Designing a minibinder against a Pseudomonas DUF427 domain-containing protein

Target, the DUF427 domain-containing protein: MKTPDYDHPITVTSCKGTVSVLFKDTLLARSEHALLLEEAKYPPVIYIPRSDIRIEHYVRTEHQTHCPYKGDANYFSLDIHGLRIPNAVWTYEHPYRAVAQLKNHVAFYPERVTFVTQVQHG

Starting binder: MELTEEEKKIVEEYAKEFEEQMKNVAKYLIILRRNGGSAKFIRAYAEWYIELSAEELPNEKMRRRALKIFRKINERIRKEYFKKHGVEN

Predicted complex (target, then binder):
Amino acid sequence: MKTPDYDHPITVTSCKGTVSVLFKDTLLARSEHALLLEEAKYPPVIYIPRSDIRIEHYVRTEHQTHCPYKGDANYFSLDIHGLRIPNAVWTYEHPYRAVAQLKNHVAFYPERVTFVTQVQHG
Amino acid sequence: MELTEEEKKIVEEYAKEFEEQMKNVAKYLIILRRNGGSAKFIRAYAEWYIELSAEELPNEKMRRRALKIFRKINERIRKEYFKKHGVEN
Repeated sequence: MKTPDYDHPITVTSCKGTVSVLFKDTLLARSEHALLLEEAKYPPVIYIPRSDIRIEHYVRTEHQTHCPYKGDANYFSLDIHGLRIPNAVWTYEHPYRAVAQLKNHVAFYPERVTFVTQVQHG
Repeated sequence: MELTEEEKKIVEEYAKEFEEQMKNVAKYLIILRRNGGSAKFIRAYAEWYIELSAEELPNEKMRRRALKIFRKINERIRKEYFKKHGVEN
């Protein structure tokens, strides 16, 4: 386990507005409580509470990866009326302390799904 | 430059897929930009995705042709989508 520092900073902040995630016309998630994770030089990642997903479209798989700073990631495939998108969603079920805020959240590969926002003044 | 007709057709098929995927990526990048993501970060992400997508092609000549096409698609889509959403690209 490695601790974030000035050489590998990690911050987690709230995403503004309502974030929806869709595949074509199918709603996968909608949340007013999305998080934005910024890590080192990596692109920022949007995390959505698992309580805000449409669970019927997610199938847990055996795929797993490891991050020295975040812990073990578990994966879901998306299942949309028989169409399967393999390992398109990940989650840290036991995130390390420095990123404990990611617990019970999921993230998506943005090329595989459509993100849409609703902002109050837009 | 001297791709066979079959190779050109394959590159065109990949470009169609890239365009659809890039539309999704552009919408995601807009959210990141609105939440404080820098333009430098956005451009780096887009370039990384272009390179990753081109690596799917089976040979160097096709990959070089695909990179040129994907960069043009990326520039067009980001310009269109960022402007529509009032976000600086």

All structures here, and all effects on binding, are a computational model's predictions rather than measurements.

Mutant 1. What does N35->Q, in the binder's first helix, do to the starting design? Result: It is predicted to strengthen binding. N35 rests against target C15 and hydrogen-bonds to the backbone of target K16. Glutamine keeps those contacts and also lies against K16. Elsewhere, binder I31 trades target I46 for V116, and binder N24 stops packing against target T114. The same amide on a longer arm may fit this target loop more comfortably. This mutant becomes the current lead.

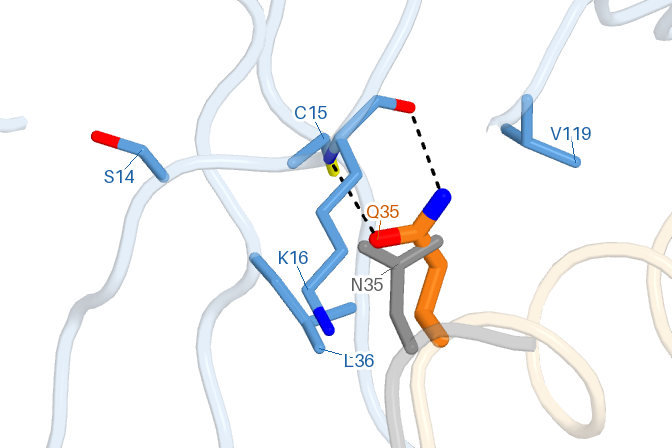
N35->Q, with the old side chain in gray, the new one in orange, and target S14, C15, K16, L36 and V119 in blue. Throughout, dashed lines are the polar contacts of just the one model drawn; the text counts only contacts that most of the models share.

Mutant 2. How does Y49->F, in the binder's second helix, compare with the current lead? Result: The mutant is predicted to bind better. Either ring sits against target E111, while binder F41 picks up contact with target P43 and P44. The tyrosine hydroxyl appears dispensable, and removing it may let the helix settle closer to those prolines. F49 joins Q35 in the current lead.

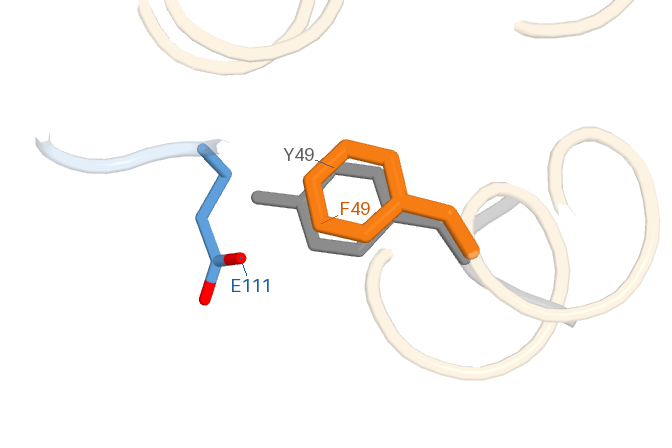
Y49->F beside target E111.

Mutant 3. What follows from Q35->N, with F49 now in place? Result: The reversal is predicted to be harmful. Like glutamine, asparagine here touches target C15 and K16 and bonds to the K16 backbone, and binder I31 regains target I46. These contacts do not explain the loss, but the preference for the longer amide agrees with mutant 1. Q35 stays.

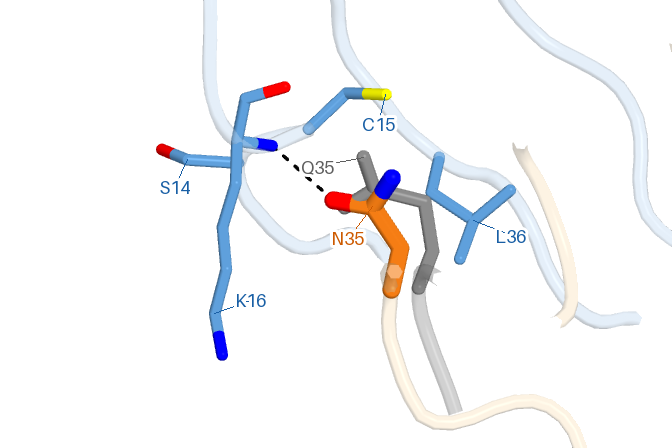
Q35->N with target S14, C15, K16 and L36.

Mutant 4. How does the binder fare with Y28->W in its first helix? Result: By the model, it is far less likely to bind. Y28 nestles against target I46, P110 and F115 and hydrogen-bonds to the backbone of target P44 and I46. With tryptophan, the model cannot place the binder reliably, so the new contacts are unknown. The larger ring probably cannot reproduce tyrosine's fit and hydrogen bonding. The current lead keeps Y28.

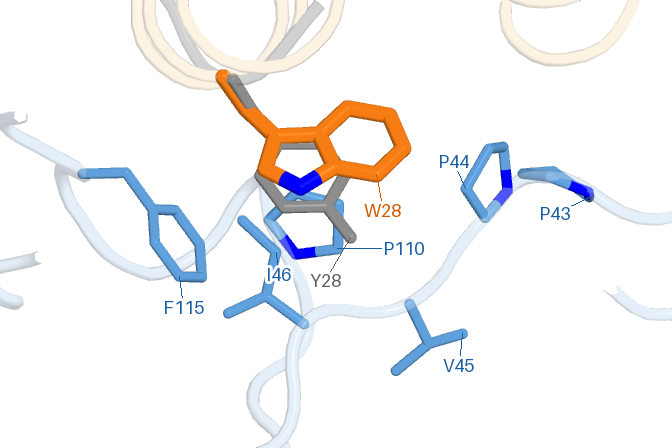
Y28->W among target P44, I46, P110 and F115.

Mutant 5. What is the effect of V25->Y, also in the first helix? Result: Binding is predicted to weaken greatly. V25 lies against target E111, whereas the tyrosine mutant yields no trustworthy arrangement of the complex. One plausible reading is that a space suited to compact valine cannot take a long aromatic side chain. The change is dropped.

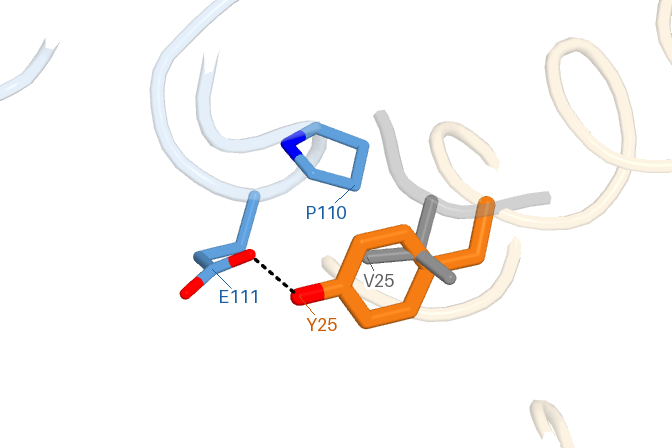
V25->Y near target P110 and E111.

Mutant 6. What happens with Y28->F, which removes the hydroxyl from this binder ring? Result: The mutant is predicted to bind much worse. Phenylalanine still meets target I46, P110 and F115, but the hydrogen bonds to the P44 and I46 backbone disappear. Binder F41 also loses touch with target Y42 and P43. Since the ring's own packing survives, the hydroxyl seems to be central, perhaps because it satisfies backbone groups that the binder shields from water. Y28 remains.

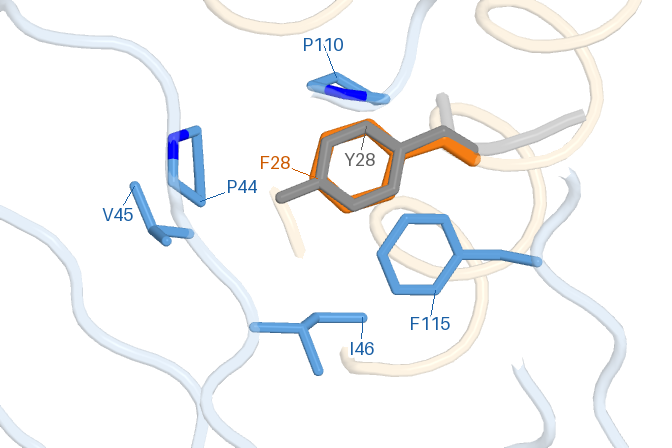
Y28->F with target P44, V45, I46, P110 and F115.

Mutant 7. Where does N24->K, in the first helix, leave the binder? Result: It is less likely to bind, according to the model. In the current lead, N24 touches target E111 and V113 and hydrogen-bonds to their backbone and to target T114. Lysine preserves the packing but none of the hydrogen bonds. Its positive charge, although near acidic E111, apparently does not repay that loss. N24 is retained.

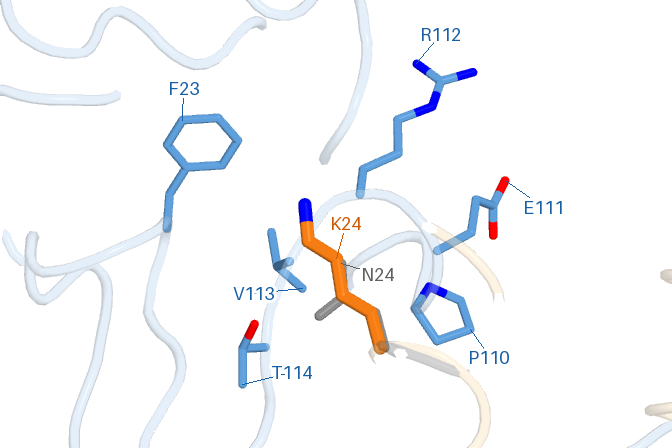
N24->K alongside target E111, R112, V113 and T114.

Mutant 8. How does the model judge the binder change V25->K? Result: It is predicted to be very harmful. Valine's partner, target E111, might seem to invite a salt bridge, but no dependable bound structure emerges with lysine. Together with the tyrosine mutant, this suggests that the position needs a compact, nonpolar side chain more than a complementary charge. Valine stays.

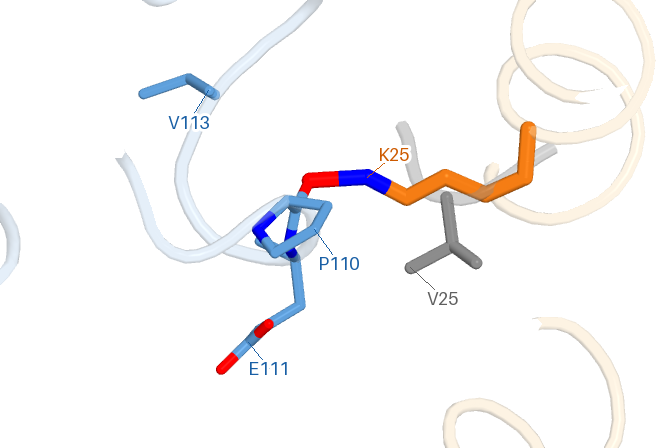
V25->K near target P110, E111 and V113.

Mutant 9. What does Y28->M do to the current lead? Result: It is predicted to weaken binding sharply. The modelled complex is too uncertain to read contacts from. Methionine is hydrophobic, but it has neither a flat ring to lay against target I46, P110 and F115 nor a hydroxyl to offer the target backbone. Every replacement tried here lacks that hydroxyl, a likely common cause. Tyrosine is kept.

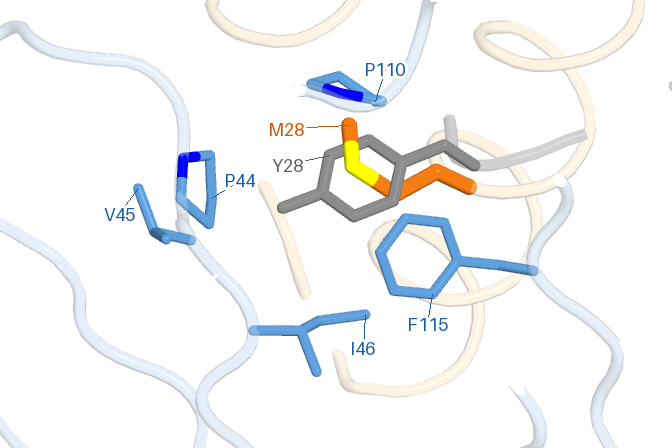
Y28->M among target P44, I46, P110 and F115.

Mutant 10. What comes of I31->E, in the binder's first helix? Result: This mutant is predicted to bind worse. I31 lies along F115, V116 and T117 on a target strand. Glutamate keeps those neighbors and adds hydrogen bonds to the backbone and side chain of T117. Stripping water from a charged group beside hydrophobic residues may cost more than the new bonds return. The current lead keeps I31.

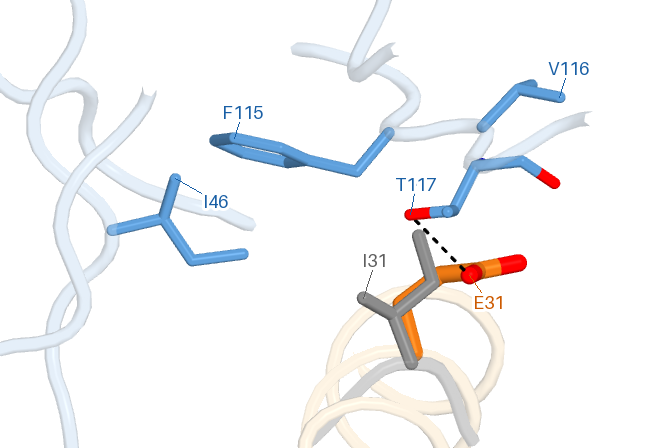
I31->E with target I46, F115, V116 and T117.

Mutant 11. How does the binder respond to N24->R? Result: The change is predicted to be harmless, with binding about the same. Arginine keeps the packing against target E111 and V113 and the bond to the E111 backbone, and it also reaches target R112. The bonds to target V113 and T114 go, as do binder F41's contacts with target Y42 and P43. Retained backbone bonding and broader packing may explain why arginine is tolerated where lysine is not. N24 stays in the current lead.

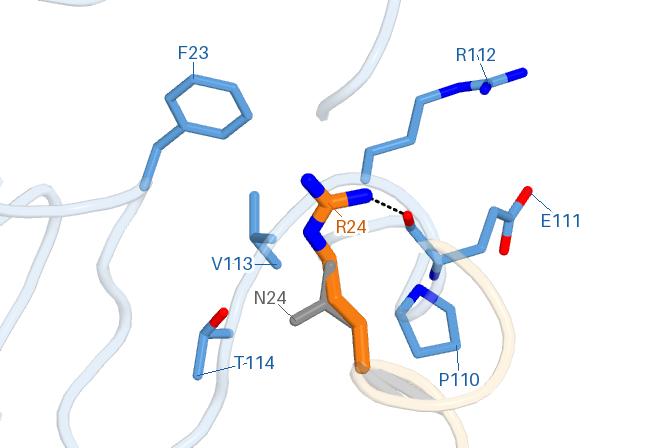
N24->R alongside target E111, R112, V113 and T114.

Mutant 12. What if the binder carries Q35->D? Result: It is predicted to bind far worse. Aspartate still touches target C15 and K16 and bonds to the K16 backbone. Binder I31 gains target I46, while binder F41 loses target Y42 and P43. The contacts hardly account for so large a drop. Aspartate shares asparagine's short reach, and its charge may add a penalty against the loop backbone, despite the nearby lysine. Q35 is retained.

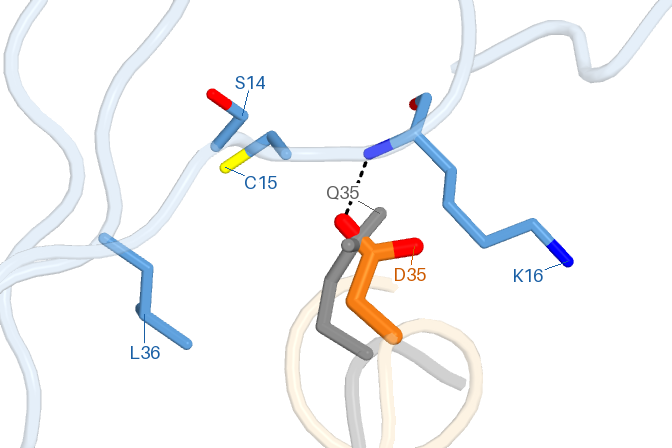
Q35->D with target S14, C15, K16 and L36.

Mutant 13. How does Y45->F, in the binder's second helix, turn out? Result: Weaker binding is predicted. Y45 leans on target P43, and phenylalanine touches both P43 and P110. However, binder F41 loses its contacts with target Y42, P43 and P44. No hydrogen bond to the target is lost at position 45, so the cost may be indirect, through the neighboring ring. The change is not kept.

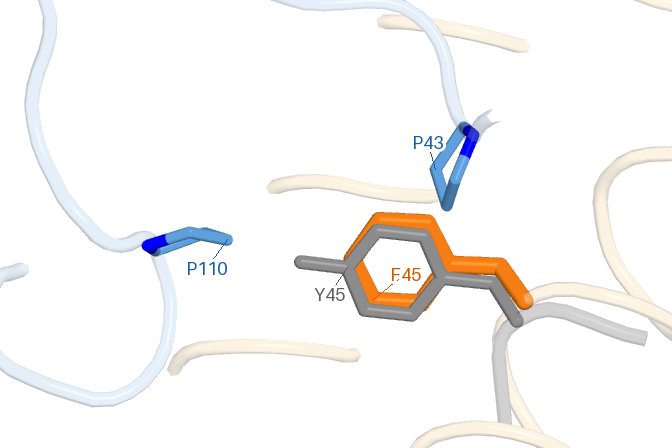
Y45->F beside target P43 and P110.

Mutant 14. What is the effect of G37->F, in a loop of the binder? Result: The change is predicted to be helpful. Glycine makes no consistent contact, whereas phenylalanine reaches target L36, E38 and P44. Binder Y45 gains target P44, and binder W48 gains target P43. In exchange, binder L32 loses target I46, and binder F41 loses target Y42 and P43. The surface covered by the new ring probably outweighs those losses. F37 joins Q35 and F49 in the current lead.

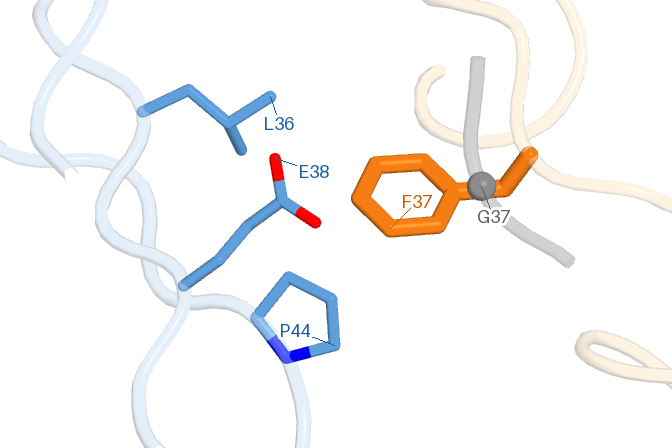
G37->F with target L36, E38 and P44.

Mutant 15. How does L32->A, in the first helix, affect the current lead? Result: The model makes binding much less likely. Leucine presses against target P44, which alanine only grazes. New contacts appear between binder Y28 and target P44, binder Q35 and target L36, and binder F41 and target P43. Even so, the shorter side chain probably leaves a hydrophobic gap that its neighbors cannot fill. L32 stays.

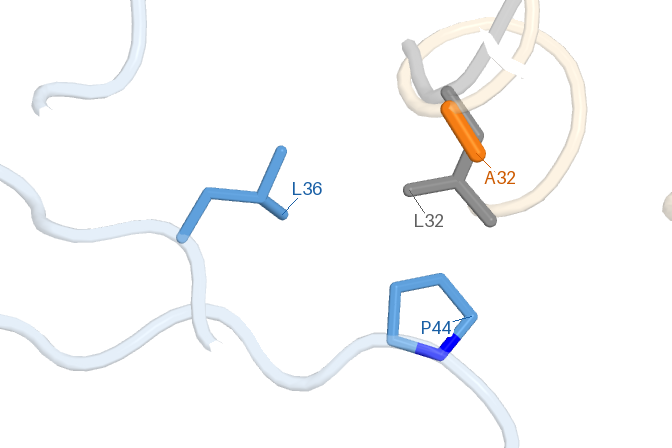
L32->A near target L36 and P44.

Mutant 16. What does the binder change Q35->A bring? Result: It is predicted to be harmful. Glutamine's packing against target C15 and K16 and its bond to the K16 backbone vanish, and alanine finds no lasting partner. The penalty is smaller than with aspartate, suggesting that a poorly placed charge costs more here than an absent contact. Q35 remains.

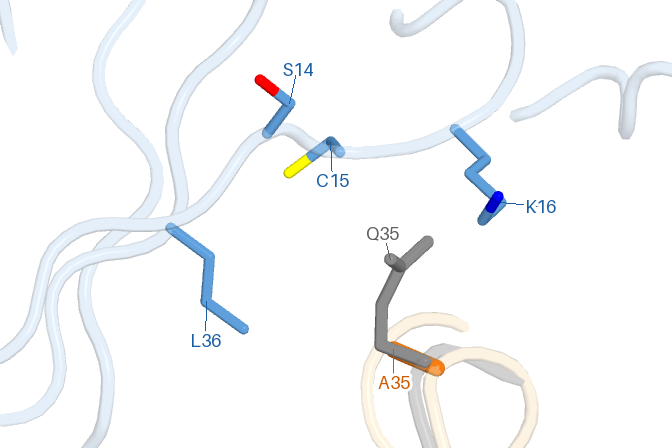
Q35->A with target S14, C15, K16 and L36.

The best design overall is mutant 14, which combines N35->Q, Y49->F and G37->F. Its interface is modelled with confidence, and it is predicted to bind far better than the starting binder.

Final binder: MELTEEEKKIVEEYAKEFEEQMKNVAKYLIILRRQGFSAKFIRAYAEWFIELSAEELPNEKMRRRALKIFRKINERIRKEYFKKHGVEN

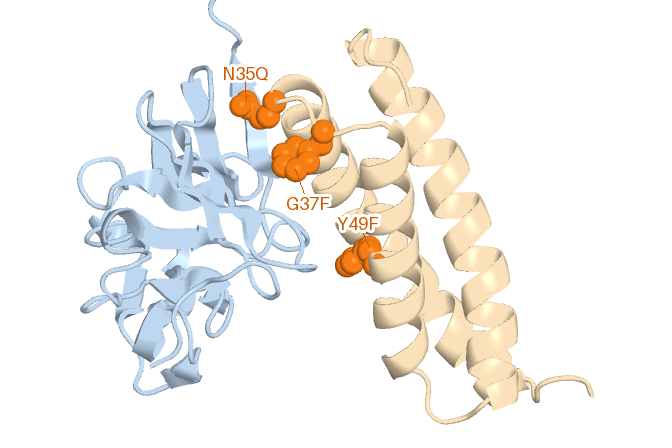
The whole final complex, with the target in pale blue, the binder in pale orange, and the side chains that differ from the start as orange spheres.

For this target, the predictions favor a binder anchored by its first helix. Binder Y28 supplies a ring for target I46, P110 and F115 and a hydroxyl for the backbone of P44 and I46. Around it, they favor compact V25 against target E111, a full-sized hydrophobic L32 against target P44, and nonpolar I31 along the target strand from F115 to T117. Polar side chains do best where they bond to the target backbone: asparagine or arginine at binder position 24, and the long, neutral glutamine at 35.

Beyond that helix, the predictions favor aromatic rings: binder F37 over target L36, E38 and P44, binder Y45 on target P43 and P44, and binder F49 beside target E111. They argue against replacing binder Y28, placing a long side chain at 25, trimming 32 or 35, putting lysine at 24 or an acid at 31 or 35, and removing the hydroxyl at 45.